A methionine at the start of a helix marks one edge of the site considered here on ClpS, the ATP-dependent Clp protease adapter protein from Leptolyngbyaceae. The binder is a helical minibinder of 85 residues. All structures are computed, and each effect on binding is a judgement drawn from how a structure prediction model scored the interface, with nothing measured.

Target sequence: MPTSVGTIEKTITSTVREIAPRYRVLLHNDDFNGMEYVVECLVQTVPALTVPQAIDIMMQAHNSGTGLVIICELEHAEFYCESLCSKGLTSTIEPDD

Starting binder sequence: NEEIREVFEELRRIIRRFSTDEEQFEEALKAIERYYEEMMEEIEREAGGEGSEEERERRKEELREEFREFLEEMEEYKEELRRRQ

Predicted structure:
Amino acid sequence: MPTSVGTIEKTITSTVREIAPRYRVLLHNDDFNGMEYVVECLVQTVPALTVPQAIDIMMQAHNSGTGLVIICELEHAEFYCESLCSKGLTSTIEPDD
Amino acid sequence: NEEIREVFEELRRIIRRFSTDEEQFEEALKAIERYYEEMMEEIEREAGGEGSEEERERRKEELREEFREFLEEMEEYKEELRRRQ
Repeated sequence: MPTSVGTIEKTITSTVREIAPRYRVLLHNDDFNGMEYVVECLVQTVPALTVPQAIDIMMQAHNSGTGLVIICELEHAEFYCESLCSKGLTSTIEPDD
Repeated sequence: NEEIREVFEELRRIIRRFSTDEEQFEEALKAIERYYEEMMEEIEREAGGEGSEEERERRKEELREEFREFLEEMEEYKEELRRRQ
């Protein structure tokens, strides 16, 4: 008996999501770094970010304590987080679920 | 309030340094408008006694005036960007 097409598509979609886990890179507010420096660090560290996006992330961290920098796979997330921390910013990563 | 003024002074420097074309400038302004709206909402949510309402209204008015001045200065910068292109 043939397998339903809907079952196959659902299985494939689930497998792709499990194979490519994603992580959130977070920027946390701090009292030591000025806003201009934060924007500079973001655009230097994360090539995918535009200046407006970096401003938005910086303001998000400033106003609410935490800004979402980017969602990407683990290796890139670790690199971005480590780079931001090396520049004196406070950054962490967590699974995107 | 001096803190609000300092924030907008930082934002002016950021815009002039990093927003080098009109499209990026307009998107950056939208991000700052969202921040302004959030600050207004935060001031509204502050708890306090009877004197607190007067203080909240004063802080909101200060924020409005700083944002208005910021937008006026950004209009001048927008014209500068157009001349570069």

That methionine is target M35. It shares a helix with E36, V39 and E40, while a second helical stretch presents V51, P52, I55, D56, M59 and N63. The binder's first helix lies mainly against the former group and its second helix against the latter. Each variant is made from, and compared with, the working design, which is initially the starting sequence.

## Variant 1

F18Y, in the binder's first helix, is predicted to impair binding severely. The original phenylalanine rests against target V39, E40 and V51, whereas the tyrosine variant cannot be placed on the target with confidence. Since only a hydroxyl is added, the likely inference is that this spot lacks the room or the hydrogen-bond partner it needs. F18 is kept.

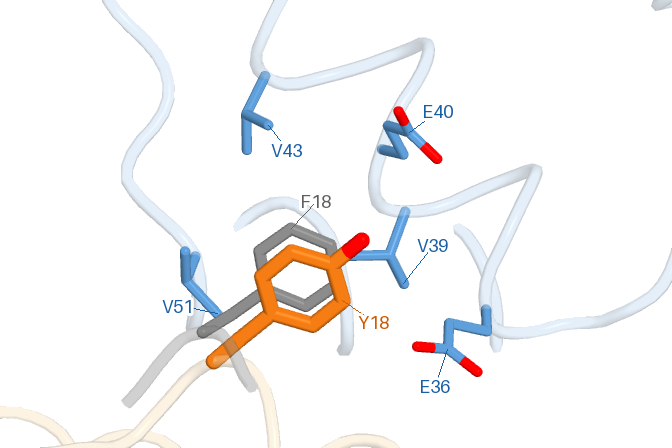
Binder F18Y near target V39, E40 and V51, with the old side chain gray, the new one orange and target residues blue. In every panel, a dashed line is a polar contact in that particular model; some don't hold up in repeat predictions, and the text doesn't count them.

## Variant 2

Together, E10Q, R16Y, Q24V and M39Q are predicted to improve binding. In the first helix, binder E10 hydrogen-bonds to the backbone of target E36 but brings two negative charges close. Q10 removes that repulsion, keeps the contact with target M35 and bonds to its backbone instead.

In the second helix, V24 touches target V51 as well as the P52 that glutamine reached, a sensible nonpolar match. Q39 hydrogen-bonds to target N63, which methionine only grazed. Position 16 makes no persistent contact in either form. The gain cannot be assigned to any one substitution, and all four enter the working design.

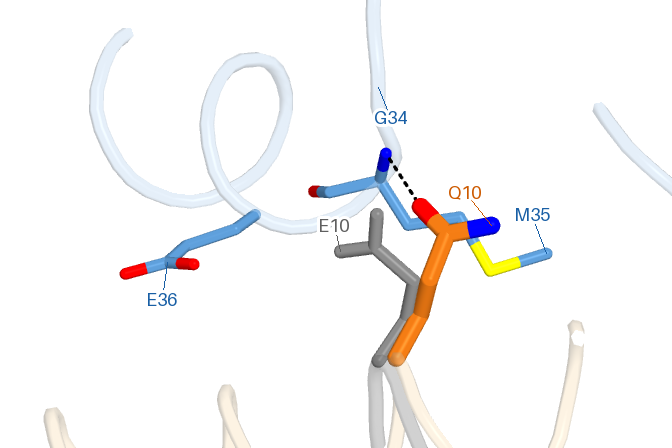
Binder E10Q beside target G34, M35 and E36.

## Variant 3

E27Q leaves predicted binding essentially unchanged. Both side chains lie against target P52 from the binder's second helix. A proline ring offers no charged partner, so the contact probably relies on the methylene groups that glutamate and glutamine share. E27 stays.

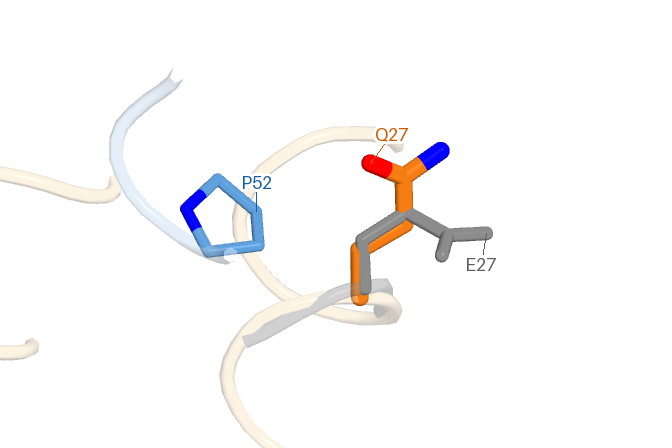
Binder E27Q next to target P52.

## Variant 4

The combination of R17Y, F18M, R34I and E42A is far inferior by the score and yields no reliable complex. In the working design, binder R17 forms salt bridges with target E36 and E40, and binder R34 with target D56. Neither tyrosine nor isoleucine can supply that charge. The F18 ring is lost too, while E42 has no regular target partner. Any of the first three changes could be responsible, and the set is discarded.

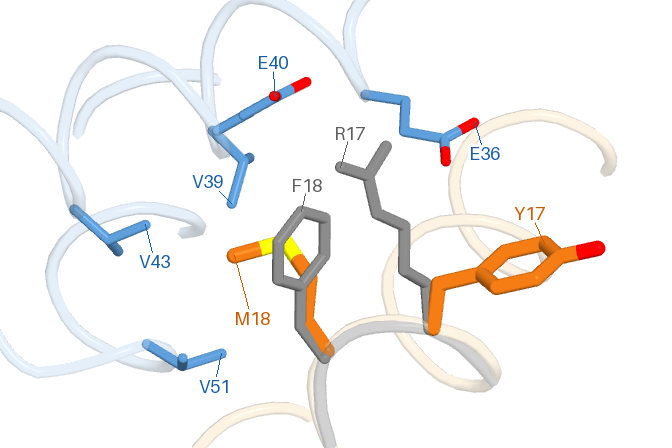
Binder F18M and R17Y, laid onto the earlier design's pose, near target E36, V39, E40 and V51.

## Variant 5

R13Q, I14N, E27Q and E38K are jointly predicted to be very harmful, and the binder's placement becomes uncertain. Binder I14 normally sits among target M35, E36, V39 and I55, a largely nonpolar setting that should suit asparagine poorly. The variant also removes R13, which pairs with target E36, and E38, which hydrogen-bonds to target N63. E27Q is neutral alone, but the other effects cannot be separated. None is retained.

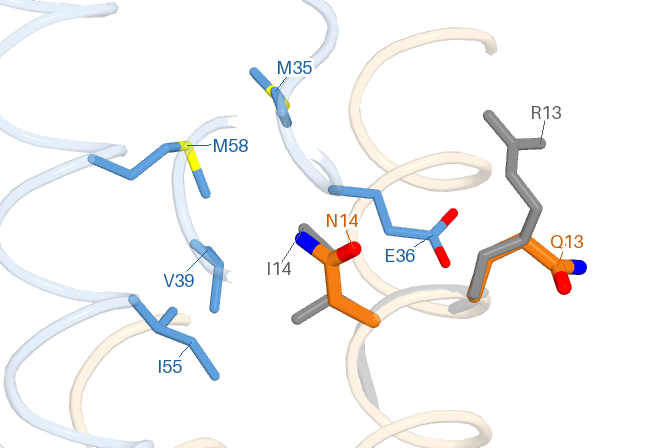
Binder I14N and R13Q, laid onto the earlier design's pose, near target M35, E36, V39 and I55.

## Variant 6

A28E, in the second helix, is predicted to be harmless but brings no gain. Alanine only brushes target P52 and I55, while the longer glutamate lies against both and against V51. Meanwhile binder I14 loses contact with target V39, and binder V24 with target V51. The new contacts may simply offset the lost ones, and the substitution is not adopted.

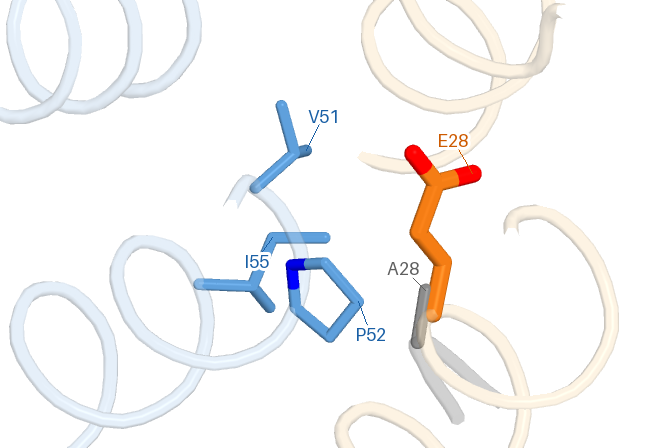
Binder A28E facing target V51, P52 and I55.

## Variant 7

A28S is superior by the score and joins the working design. Serine makes only glancing contact with target V51, P52 and I55, much as alanine does with the last two. Its small size may spare the neighbouring contacts that glutamate disturbs, but the contacts do not explain its advantage over alanine.

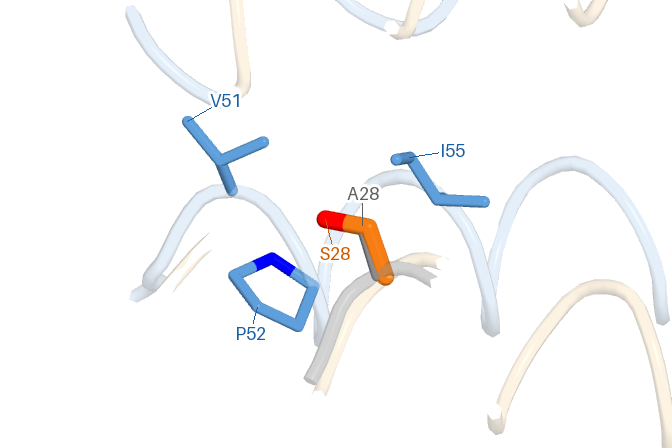
Binder A28S facing target V51, P52 and I55.

## Variant 8

N1S, V7M, E38V and E72R have little net effect on predicted binding. Binder position 7 touches target M35 as either valine or methionine, and V38 trades the hydrogen bond to target N63 for simple contact. Positions 1 and 72 do not engage the target.

Elsewhere, binder Q10 gains a hydrogen bond to the backbone of target E36, R13 settles against that glutamate, and Y35 bonds to target H62, while binder V24 leaves target P52. These shifts bring no advantage, so the working design stands.

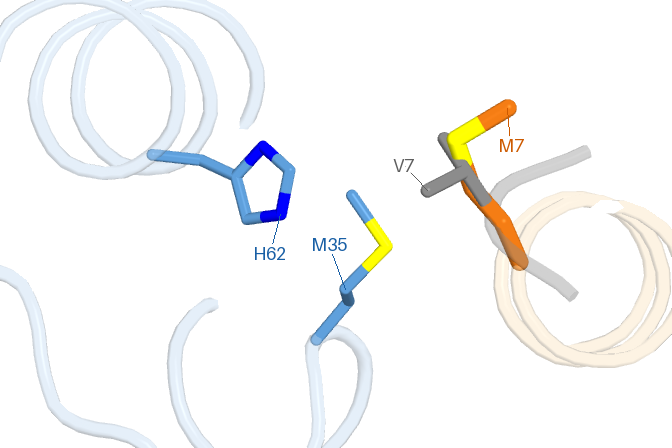
Binder V7M near target M35 and H62.

## Variant 9

With Q10F, predicted binding is strongly impaired. Phenylalanine still touches target M35 but cannot make glutamine's hydrogen bond to its backbone. Backbone NH groups at the start of a helix lack partners within that helix, so covering them with a bulky nonpolar ring is plausibly costly. Both glutamate and glutamine can accept a hydrogen bond here. Q10 remains.

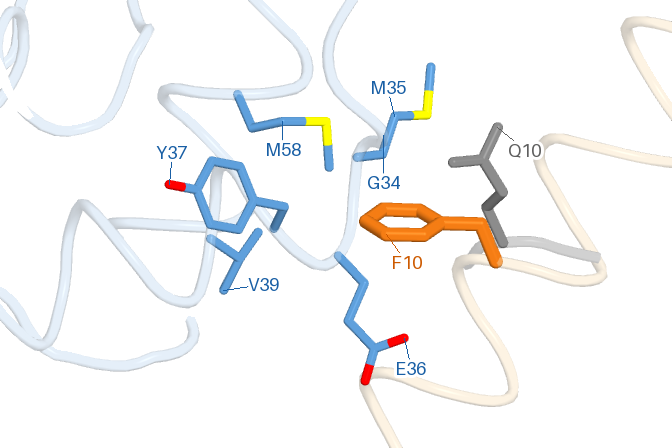
Binder Q10F beside target G34, M35 and E36.

## Variant 10

E27Q, E46A, E69G and E76A together score about level with the working design. Binder Q27 again preserves the contact with target P52. Position 46, in a loop, and positions 69 and 76, in the third helix, have no lasting target contacts. Shedding this much negative charge makes no evident difference, and the set is dropped.

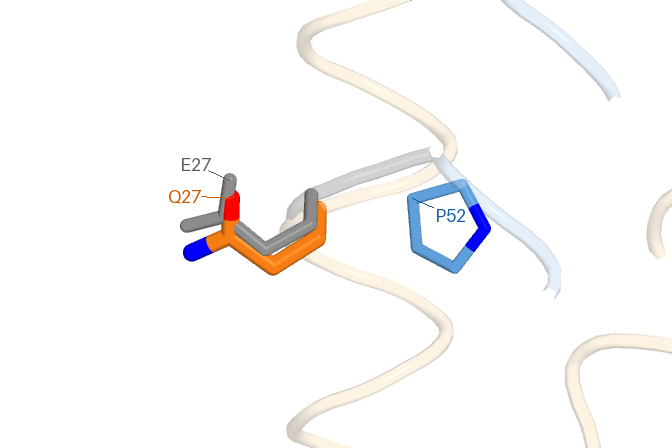
Binder E27Q against target P52.

## Variant 11

F18I is predicted to be very harmful. Isoleucine keeps the contact with target V51 but no longer reaches V39 or E40, and binder I14 also loses target V39. A nonpolar side chain is apparently not sufficient. Taken with the tyrosine result, this suggests that the site needs the reach and flat shape of phenylalanine without a polar tip. F18 stays in place.

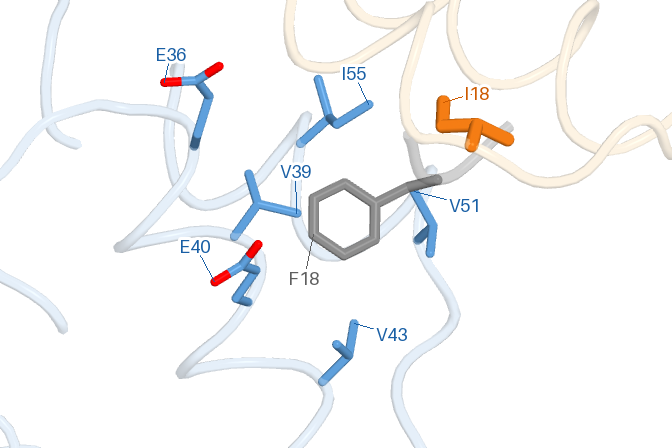
Binder F18I among target V39, E40, V51 and I55.

## Variant 12

E6R, E38F, Q39M and E42Q are predicted to be harmless as a group. Binder E38 and Q39 both give up hydrogen bonds to target N63: F38 leans against it, and the restored M39 makes no consistent contact. Positions 6 and 42 remain out of contact. These hydrogen bonds therefore look dispensable, but nothing is gained and the variant is set aside.

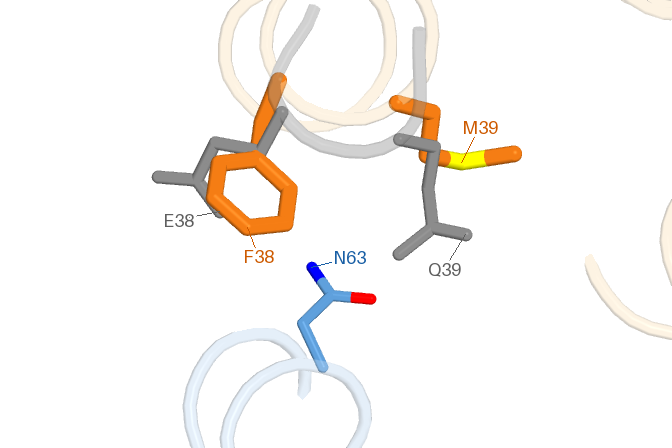
Binder E38F and Q39M near target N63.

## Variant 13

Y35F, in the second helix, neither improves nor impairs predicted binding. Either ring rests against target M59 and N63, so the tyrosine hydroxyl appears to contribute little. The working design is unchanged.

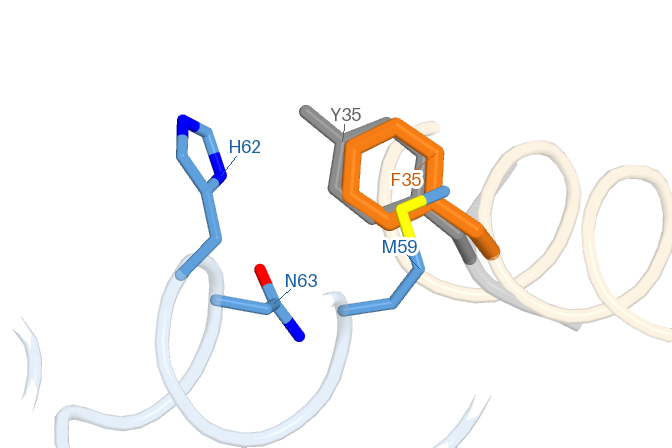
Binder Y35F beside target M59, H62 and N63.

## Variant 14

E38T makes no appreciable difference to the score. The shorter threonine only skims target N63, where glutamate forms a hydrogen bond. That bond lies at the rim of the interface, where water could probably replace it at little cost. E38 is kept.

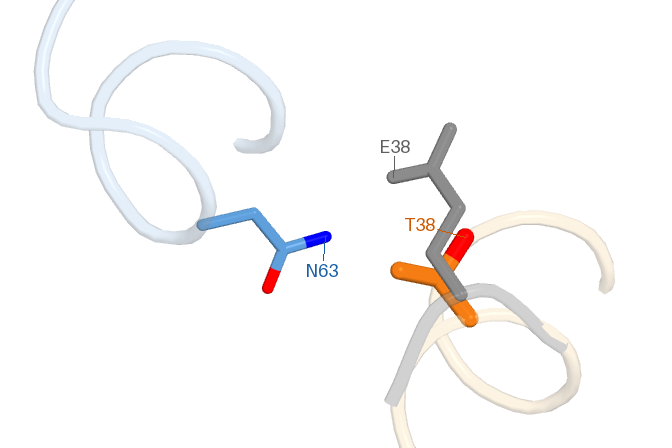
Binder E38T near target N63.

## Variant 15

Combining S19V, E27Q, R68E and L81I is predicted to be neutral. Binder position 19, in the loop after the first helix, grazes target V51 as either serine or valine, and position 27 keeps its contact with target P52. Positions 68 and 81, in the third helix, are not part of the interface. None of these is carried forward.

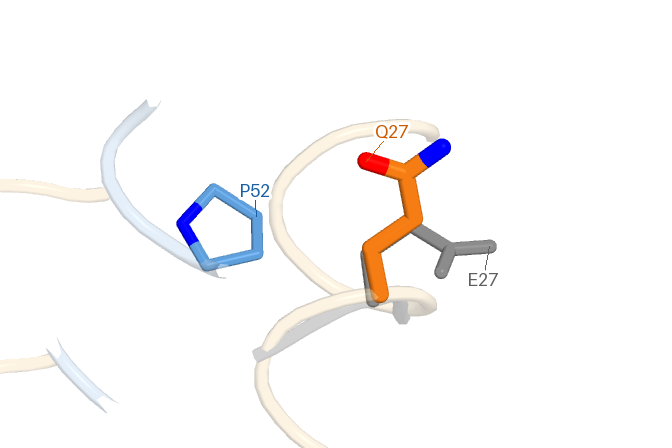
Binder E27Q alongside target P52.

## Variant 16

E27N is on a par with the working design by the score. Asparagine is uncharged and one methylene shorter than glutamate, yet still lies against target P52. This contact seems to demand neither a charge nor an exact length, and E27 is retained.

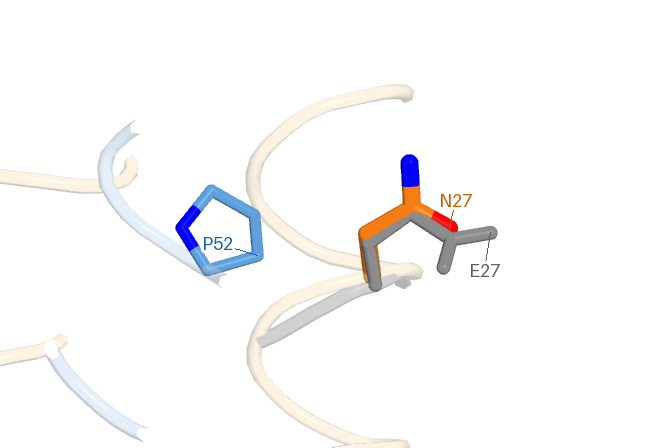
Binder E27N next to target P52.

## Variant 17

Predicted binding is unmoved by E38Q. Glutamine could in principle hydrogen-bond to target N63 as glutamate does, but it makes only light contact with Q60 and N63. As with threonine, losing the bond carries no apparent penalty. The substitution is not taken up.

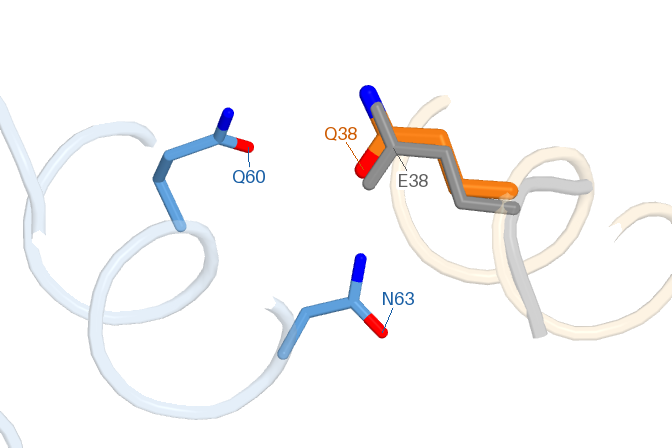
Binder E38Q near target Q60 and N63.

## Variant 18

Y35G is predicted to improve binding. The ring that lay against target M59 and N63 is gone, and the binder backbone at G35 now hydrogen-bonds to N63. Binder E38 and Q39 lose their own hydrogen bonds to that residue.

Glycine usually destabilizes a helix, but here removing the ring, which phenylalanine retains, may let target N63 approach the main chain more closely. G35 enters the working design.

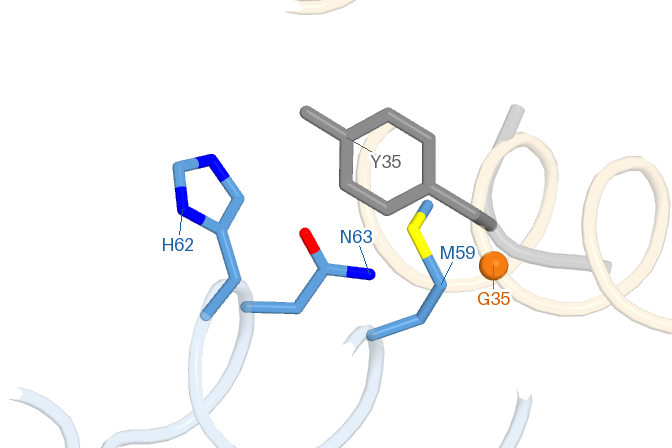
Binder Y35G beside target M59, H62 and N63.

## Variant 19

R17H, E27F, S28I and Q39L together are far inferior by the score, with no dependable binding geometry. Histidine is shorter than arginine and mostly uncharged, so it is unlikely to sustain binder R17's salt bridges to target E36 and E40. F27 and I28 would add bulk near target P52, and L39 replaces a glutamine that rests against target N63. Lost charge pairing and crowding are both plausible causes, and the set is rejected.

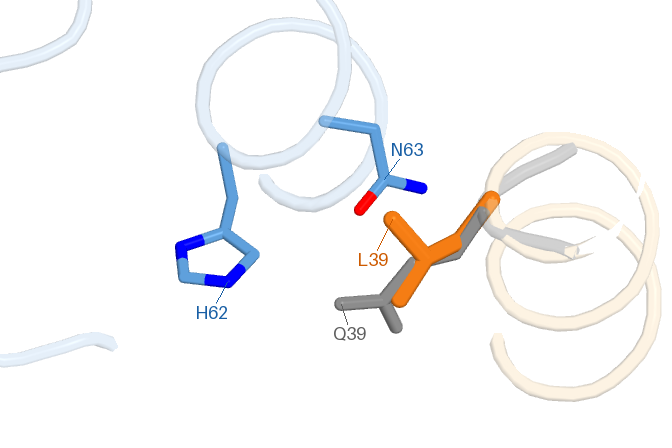
Binder Q39L, laid onto the earlier design's pose, near target H62 and N63.

## The final design

The best design overall is variant 18, which carries E10Q, R16Y, Q24V, A28S, Y35G and M39Q. It is far superior to the starting design by the score, and its interface is predicted with confidence.

Final binder sequence: NEEIREVFEQLRRIIYRFSTDEEVFEESLKAIERGYEEQMEEIEREAGGEGSEEERERRKEELREEFREFLEEMEEYKEELRRRQ

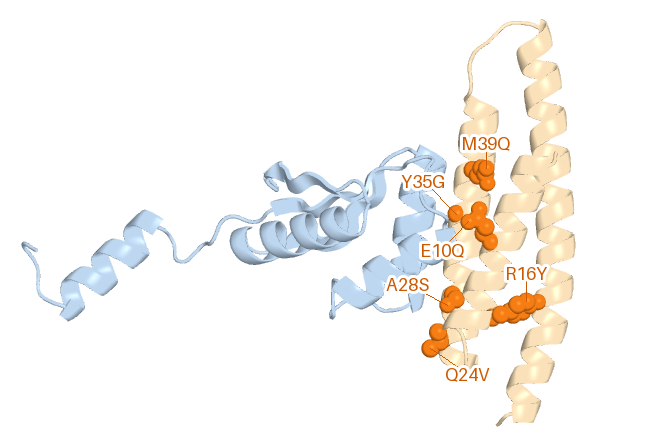
The final complex, with the target pale blue, the binder pale orange and side chains that differ from the start as orange spheres.

## What the target asks of a binder

The predictions favor a nonpolar centre in which binder F18 spans target V39 and V51, with I14 beside it against target M35, V39 and I55. Binder V7, L11, V24 and A31 extend this surface. At position 10 they favor a hydrogen-bonding side chain for the target backbone near M35, such as the uncharged glutamine.

Around this centre, binder R13 and R17 meet the acidic target residues E36 and E40, and R34 meets target D56. Every variant that removes one of these arginines scores far worse, although each also carries other substitutions, as does the only variant that alters I14.

In the second helix, the predictions favor small residues at two points: serine at 28, facing target P52 and I55, and glycine at 35, where the backbone bonds to target N63. Position 27 tolerates glutamate, glutamine or asparagine, and position 38 accepts varied side chains without benefit.

The clearest changes to avoid are tyrosine or isoleucine at 18 and phenylalanine at 10, each of which alone is predicted to impair binding severely.